Biochemist: The target is a RelE/RelB-system antitoxin from Bacillota.

Target sequence: MMSAVLNATDVRKDWGHFIDTVVRVRPQFVKRNRDRFAAVSIEHLRFLLSGYCFKMEYQQEDDGTFTGTLDVFDIAANAPTVEELKRELAKEAVEYANEYMEEFQLYFNAPNRKHHAPYVLNVLIQDDLEGVVGLLDA

Starting minibinder: MSDEELKREVKRQGVLFANRFVERAIAEGGFSVEDKDREFSELFEDFRAAIRRRYPDRDFMDDDDFDFLHHRALLYARRFLLEALQ

Computed backbone of the complex, before any changes:
């Protein structure tokens, strides 16, 4: 680590100051024995993850509906309009992201799914479904 | 067609399969989600076999890819079945 690392005991002793620093000043690094983690505000995390957006592709079916896919997550949906398709794909992305977090060790350590992690986090830091729709590239 | 394009095509066919399954289940009525999950999984094996017959000399999706597609398509179908029960 090239940056200063706080001891977890010191963070606990002055928790309010740690929160204020993380939220209003800068990310912080913390250690407990050999274990280390970073604390980052949602504001800074949104900036750091801002490039992890999806490419949506779609086509119209014979019945007039639209089927679309997102890259990265390997998910698909079908809907009567492109606008509804975006919302369905966003719902599928949220569902996958939640599943990823519930089984994080399984997904993160899987051969082909580690690179999903920044996209998963970017989905989950959105305030609502409209935010996730905003991550789709139509 | 590249392997990536074929994977996208199979994913599209998977969601269309799920939609038709949901349509049939709703039309039949009187279903439980647990029974439909089981039926879906049995029919998905027919879907997997059909895809392998259609692209017999292409190795663009392994069993893990199909298992993942199965899982996603099942959850997709389940969501619409649950909505229909409300």
């Amino acid at each position: 680590m090239m940056s200063a690392v706080l001891n977890a005991t010191d963070v606990r002793k002055d928790w309010g100051h740690f929160i204020d620093t993380v939220v209003r000043v800068r990310p912080q690094f913390v250690k407990r024995n050999r274990d280390r983690f970073a604390a980052v505000s949602i504001e800074h995390l949104r900036f750091l993850l801002s490039g992890y957006c999806f490419k949506m592709e779609y086509q119209q079916e014979d019945d007039g509906t639209f089927t679309g896919t997102l890259d990265v997550f390997d998910i698909a949906a079908n809907a009567p309009t492109v606008e509804e398709l975006k919302r369905e794909l966003a719902k599928e992305a949220v569902e996958y992201a939640n599943e990823y977090m519930e089984e994080f060790q399984l997904y993160f350590n899987a051969p082909n799914r580690k690179h999903h992690a920044p996209y998963v986090l970017n989905v989950l830091i959105q305030d609502d479904l409209e935010g996730v729709v905003g991550l789709l590239d139509a | 067609m590249s392997d990536e394009e074929l994977k996208r095509e199979v994913k599209r066919q998977g969601v269309l399969f799920a939609n038709r399954f949901v349509e049939r289940a709703i039309a039949e009525g009187g279903f439980s989600v647990e029974d439909k999950d089981r039926e879906f999984s049995e029919l998905f094996e027919d879907f997997r076999a059909a895809i392998r017959r259609r692209y017999p000399d292409r190795d663009f999706m392994d069993d893990d890819d199909f298992d993942f597609l199965h899982h996603r398509a099942l959850l997709y179908a389940r969501r619409f079945l649950l909505e229909a029960l409300q």

All structures and effects on binding discussed here come from computation, not experiment.

The first variant changes the binder by F68H and A73L. What happens?

Structural biologist: Both sit in helix 3, where F68 rests against target D74, Y96 and R113, and A73 has no steady partner. Predicted binding is improved, making this the baseline. H68 keeps the Y96 and R113 packing and hydrogen-bonds to R113 and the target's F73 backbone, though binder R72 loses its salt bridge to target E92. Histidine may suit this polar patch, but L73, still off the interface, could also contribute.

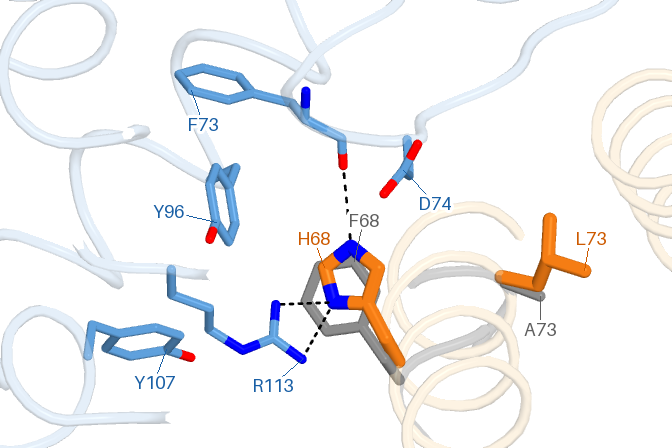
F68H and A73L with target F73, D74, Y96 and R113; old side chains are gray, new ones orange and target residues blue. Each close-up shows one of several predicted models, with close polar atoms joined by dashes; the discussion ignores those that don't recur across predictions.

Biochemist: What about K11G with R72L?

Structural biologist: K11, in helix 1, touches target T69 and salt-bridges D74; R72 touches target Y96 and salt-bridges E99. The pair is predicted to impair binding. G11 only grazes target A76, while L72 lies against I75 and Y96. Losing both bridges to this acidic surface probably hurts, though their effects are inseparable here.

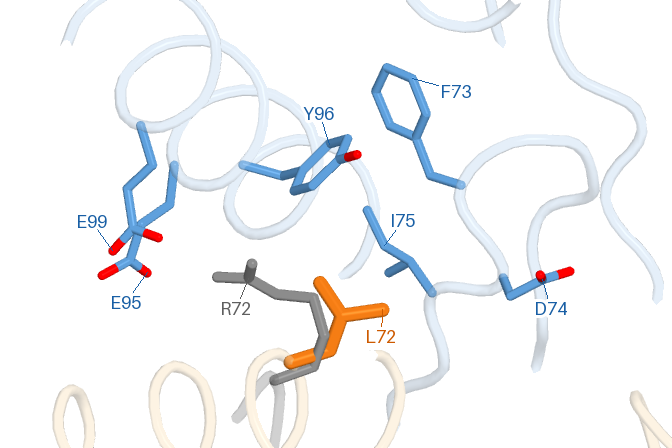
R72L near target I75, Y96 and E99.

Biochemist: And F80H?

Structural biologist: F80, in helix 3, just brushes target E88. This variant is predicted to bind better and becomes the baseline. H80 touches E88 just as lightly, and binder H68 loses its hydrogen bonds, so the contacts don't explain the gain.

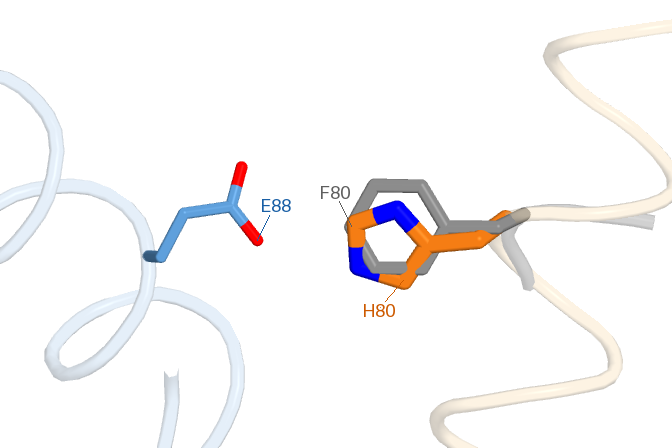
F80H beside target E88.

Biochemist: What does K11I do?

Structural biologist: K11 lies against target D74 and pairs with its charge. The mutation is predicted to improve binding and is carried forward. I11 packs against target T69 and D74, while binder K7 takes over the salt bridge. Binder H68 regains its bond to target F73, and binder R72 reaches target I75. Position 11 apparently needs no charge when a neighbor supplies it.

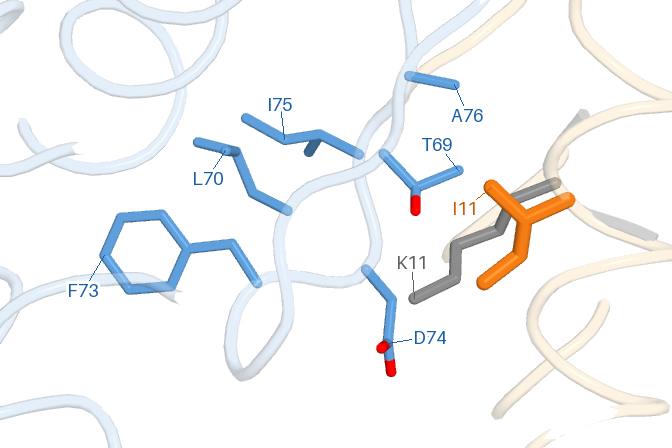
K11I near target T69 and D74.

Biochemist: How does E23K fare?

Structural biologist: E23, in helix 1, has no lasting target contact. Predicted binding is essentially unchanged, so the baseline stays. K23 only skims target D63, probably too loosely for the opposite charges to matter.

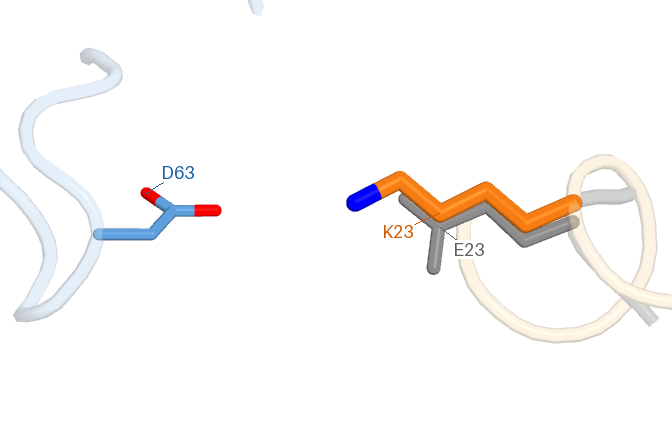
E23K beside target D63.

Biochemist: And L16F?

Structural biologist: L16, in helix 1, leans on target E61. Predicted binding is sharply reduced. F16 still meets E61, but binder N19 and Y76 both lose hydrogen bonds to target N78. The bulkier ring may push these neighbors out of position.

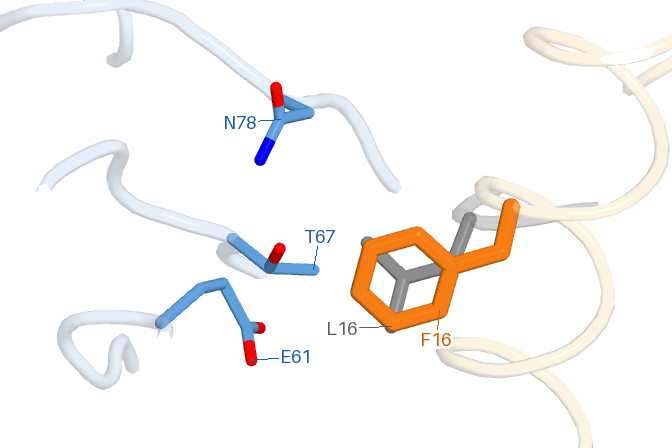
L16F with target E61, T67 and N78.

Biochemist: What happens with R12F?

Structural biologist: R12, in helix 1, lies along target Q59 and T67 and salt-bridges E61. The variant is predicted to bind far worse. F12 spreads over target Y58, Q59, T67, G68 and T69, but broader packing seemingly cannot replace the charge pair.

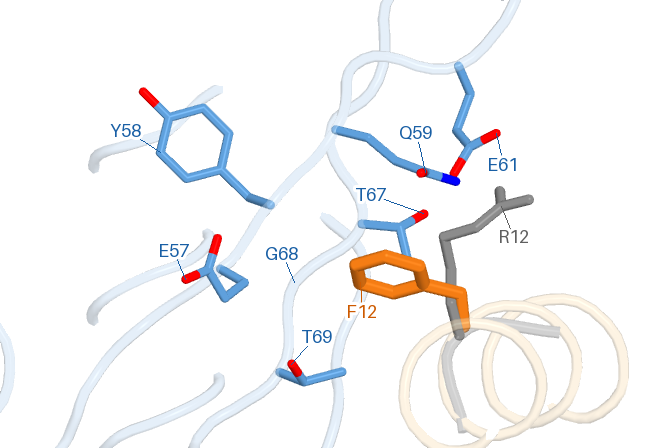
R12F among target Y58, Q59, E61, T67 and T69.

Biochemist: What about H80N?

Structural biologist: H80 makes only glancing contact with target E88. Predicted binding is reduced. N80 has no steady partner, and binder D65 now sits near the like-charged target D74. That repulsion may contribute, but such sparse contacts leave histidine's advantage over asparagine and phenylalanine unclear.

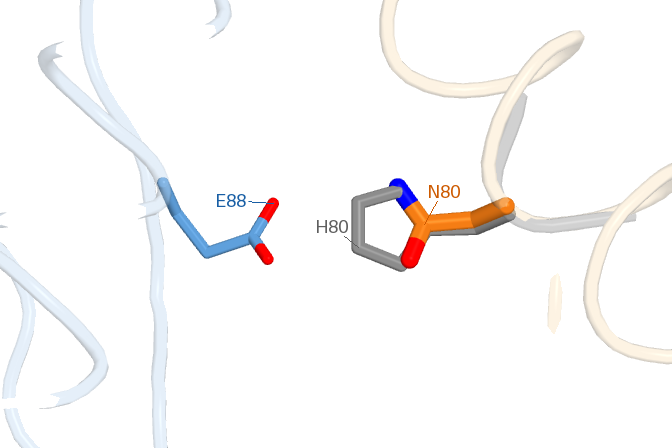
H80N beside target E88.

Biochemist: Suppose I11K and H68F restore both starting residues?

Structural biologist: I11 touches target T69 and D74; H68 touches target Y96 and R113 and bonds to the F73 backbone. The reversal is predicted to impair binding. K11 recovers the D74 bridge as binder K7 loses it, and F68 keeps the packing without the hydrogen bond. Binder R72 also leaves target I75. This agrees with the earlier gains without isolating either mutation.

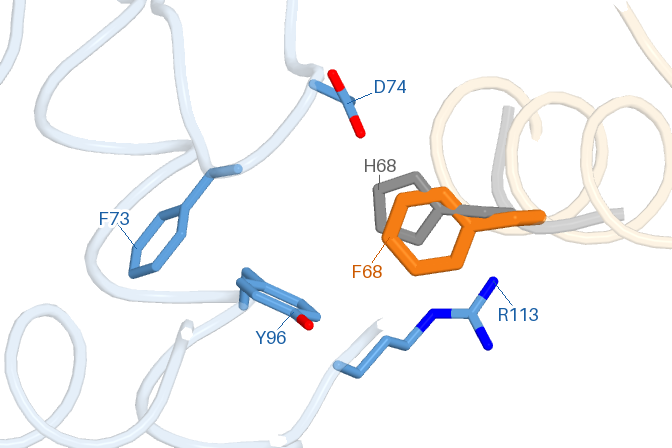
H68F near target F73, D74, Y96 and R113.

Biochemist: And R8M together with Y76N?

Structural biologist: R8, in helix 1, rests on target E57. Y76, in helix 3, packs against target A77 and E92 and hydrogen-bonds to the N78 backbone. Predicted binding is greatly reduced. M8 shifts to target T69, and N76 touches and hydrogen-bonds only E92. Asparagine is probably too short to span the target's strand and helix, although losing R8 may also matter.

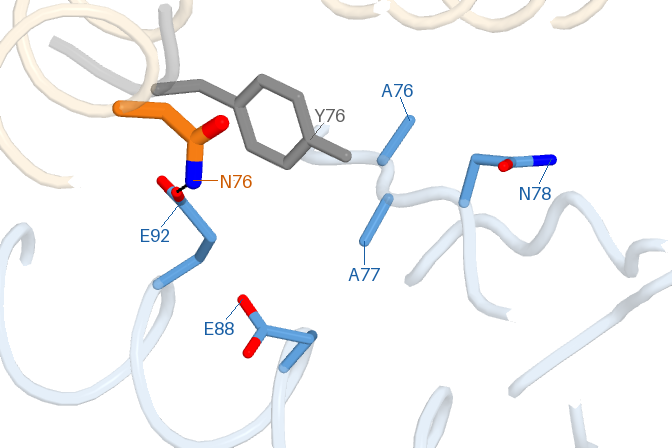
Y76N with target A77, N78 and E92.

Biochemist: What does I11F do?

Structural biologist: I11 sits against target T69 and D74. Predicted binding is about the same, and isoleucine stays. F11 retains only D74, while binder V15 gains contact with target N78 and binder H68 bonds to the D74 backbone. These changes may offset each other.

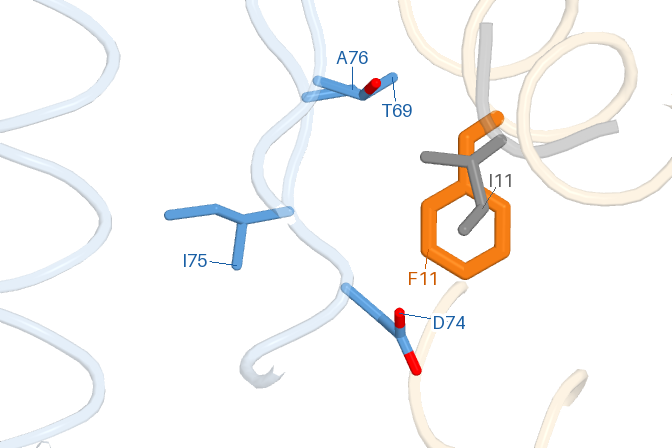
I11F near target T69 and D74.

Biochemist: How about Y76R with L82R?

Structural biologist: Y76 engages target A77, E92 and the N78 backbone, whereas L82, also in helix 3, has no regular partner. This variant is predicted to bind worse. R76 keeps A77 and salt-bridges E92 but lacks the backbone bond; R82 stays off the target. Binder D65 also nears target D74. Tyrosine's ring and hydrogen bond may outweigh a new charge pair, though L82R could share the responsibility.

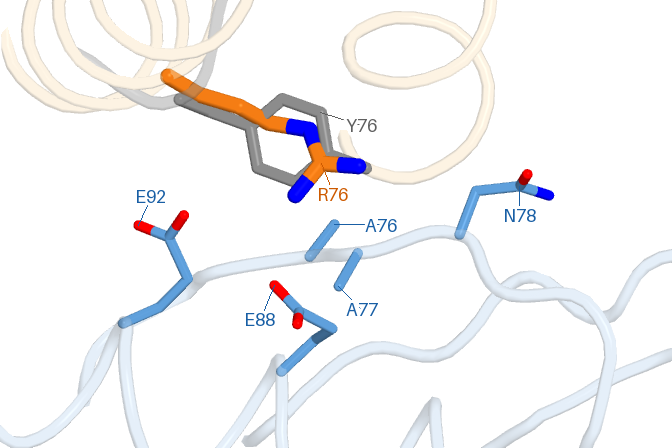
Y76R with target A77, N78 and E92.

Biochemist: And R79D?

Structural biologist: R79, in helix 3, salt-bridges target E88 and E92, close to the positive K91. Predicted binding is reduced. D79 loses both bridges and lies near target E95, while binder D65 approaches target D74. Trading attraction for repulsion is the likely cost.

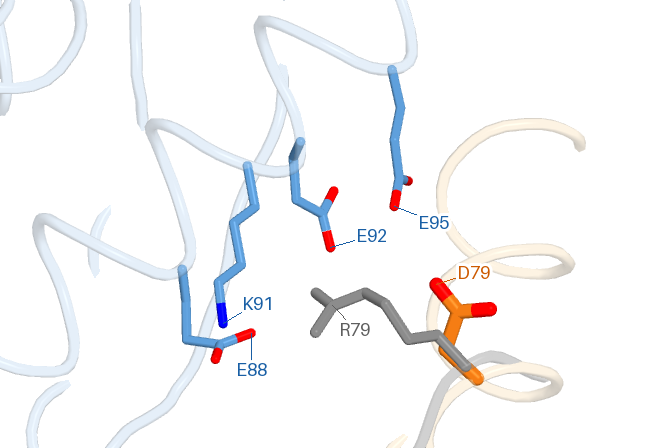
R79D among target E88, K91, E92 and E95.

Biochemist: What comes of L16K?

Structural biologist: L16 packs against target E61. The mutation is predicted to impair binding. K16 keeps that contact and adds a salt bridge, but binder R12 loses its own bridge to E61, and binder N19 its bond to target N78. Lysine seems to compete for an acid that already has a partner.

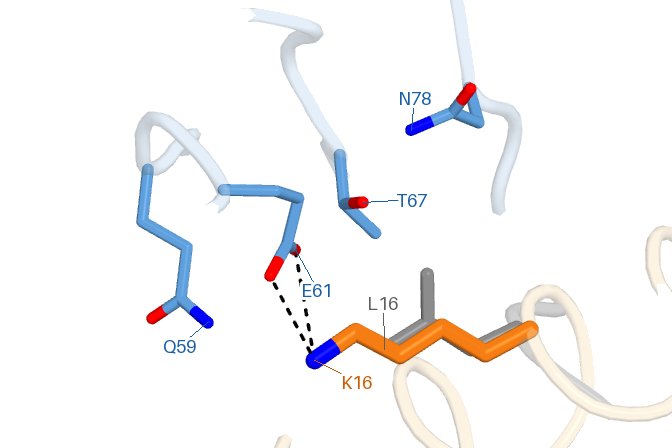
L16K with target Q59, E61, T67 and N78.

Biochemist: And R79Y?

Structural biologist: R79 pairs with E88 and E92 on the target's helix. The variant is predicted to bind much worse. Y79 hydrogen-bonds to target K91 but bridges neither acid. Both replacements suggest that positive charge matters here, though the contacts don't show why tyrosine costs more than aspartate.

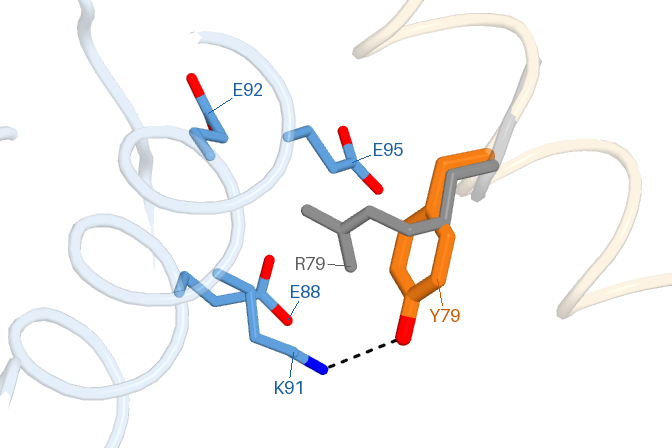
R79Y among target E88, K91, E92 and E95.

Biochemist: What about H68Y?

Structural biologist: H68 bonds to the target's F73 backbone and touches Y96 and R113. Predicted binding is effectively unchanged, so histidine remains. Y68 preserves all of this and adds packing against F73. Either ring can donate a hydrogen bond, unlike phenylalanine, which may explain their equivalence.

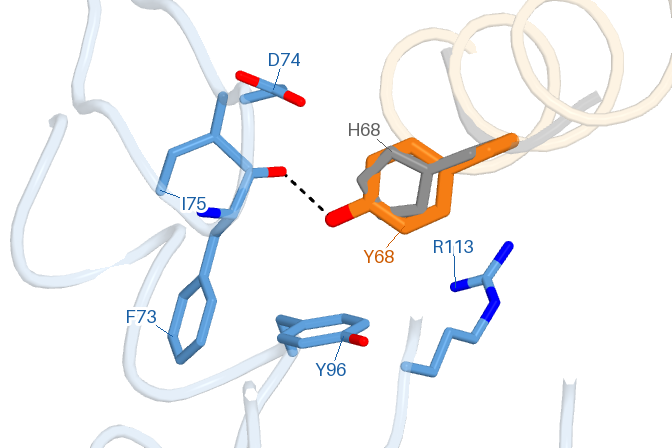
H68Y near target F73, Y96 and R113.

Biochemist: How does E4A with V15G fare?

Structural biologist: Both are in helix 1, where E4 has no steady partner and V15 rests on target A76 and A77. Predicted binding is improved, and both mutations join the baseline. A4 stays off the target, and G15 only grazes T67, A76 and N78. However, binder R8 and R20 gain salt bridges to target E57 and D63 respectively, and binder N19 packs against N78. Glycine may let the helix settle against the strands, while removing E4 may ease repulsion from this acidic target. Neither can be credited alone.

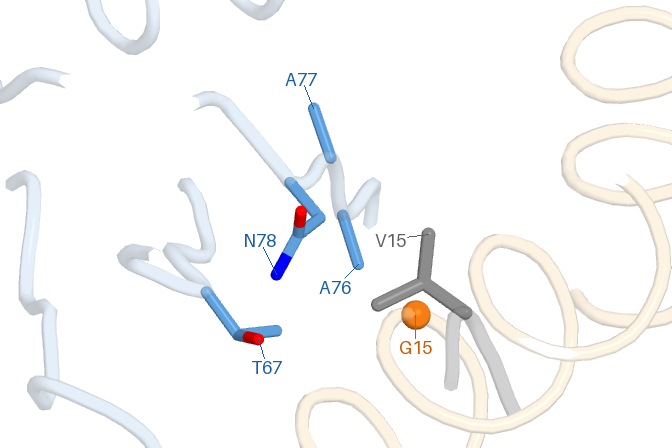
V15G with target T67, A76, A77 and N78.

Biochemist: And R12Y with E23F?

Structural biologist: R12 touches target Q59 and T67 and salt-bridges E61; E23 now lies near the like-charged target D63. Predicted binding is strongly reduced. Y12 keeps the packing but offers E61 only a hydrogen bond, and F23 finds no stable contact. Links from binder N19 to target N78 and binder R20 to target D63 lose their hydrogen bond and salt bridge, although binder R79 gains a bridge to target E95. Given R12F, losing arginine is the likelier cause, but E23F may contribute.

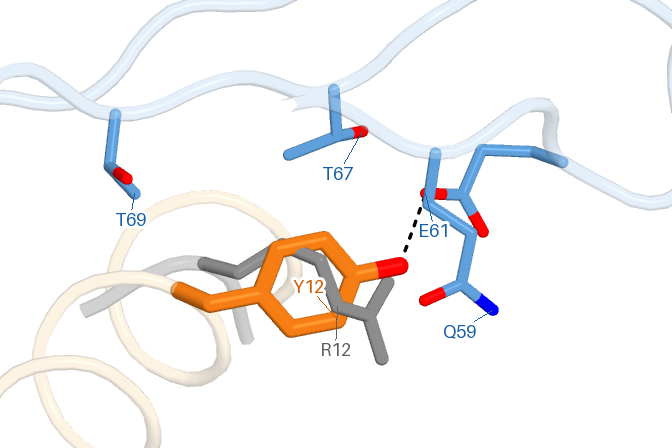
R12Y among target Q59, E61, T67 and T69.

Biochemist: What does H71Y do?

Structural biologist: H71, in helix 3, hydrogen-bonds to target E99. Predicted binding is roughly unchanged, and the baseline stands. Y71 hardly reaches E99, suggesting that this bond contributes little.

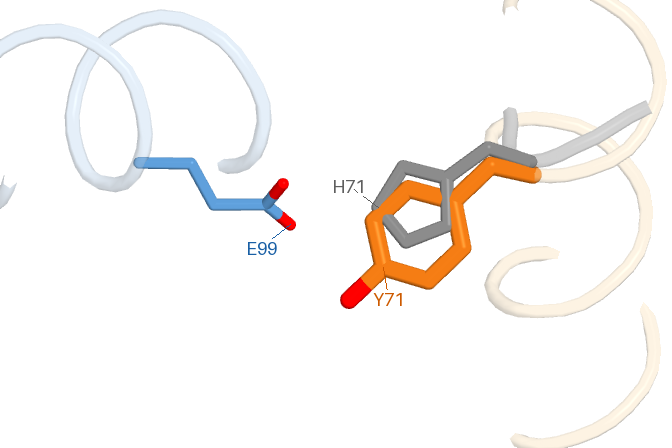
H71Y beside target E99.

Biochemist: Which design comes out best overall?

Structural biologist: The one carrying E4A, K11I, V15G, F68H, A73L and F80H. It is predicted to bind far better than the start, with a confidently modelled interface.

Its sequence: MSDAELKREVIRQGGLFANRFVERAIAEGGFSVEDKDREFSELFEDFRAAIRRRYPDRDFMDDDDFDHLHHRLLLYARRHLLEALQ

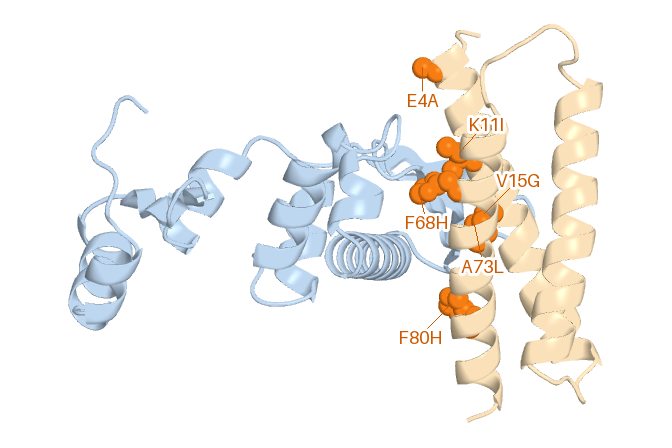
The final complex, with the target pale blue, the binder pale orange and side chains that differ from the start as orange spheres.

Biochemist: So what does this target want from a binder?

Structural biologist: The predictions favor well-placed positive charges, especially binder R12 against target E61 and binder R79 against target E88 and E92. Binder R8 and R72, facing target E57 and E99, also look worth keeping, as does binder Y76, which reaches the target's N78 backbone, though that evidence comes from paired mutations.

Elsewhere on the binder, they favor a hydrophobic side chain at 11 with K7 nearby to pair with target D74, leucine at 16, and a hydrogen-bonding ring at 68. Histidine is preferred at 80, where it bonds to target E88 in the final model, and glycine suits 15, at least alongside E4A. Positions 23 and 71 tolerate the single mutations tried.

The predictions argue against swapping the key arginines for aromatics, placing an acid at 79, or putting a bulky ring or competing charge at 16. A new contact seldom appears to repay the loss of an established salt bridge or of the hydrogen bonds to target N78.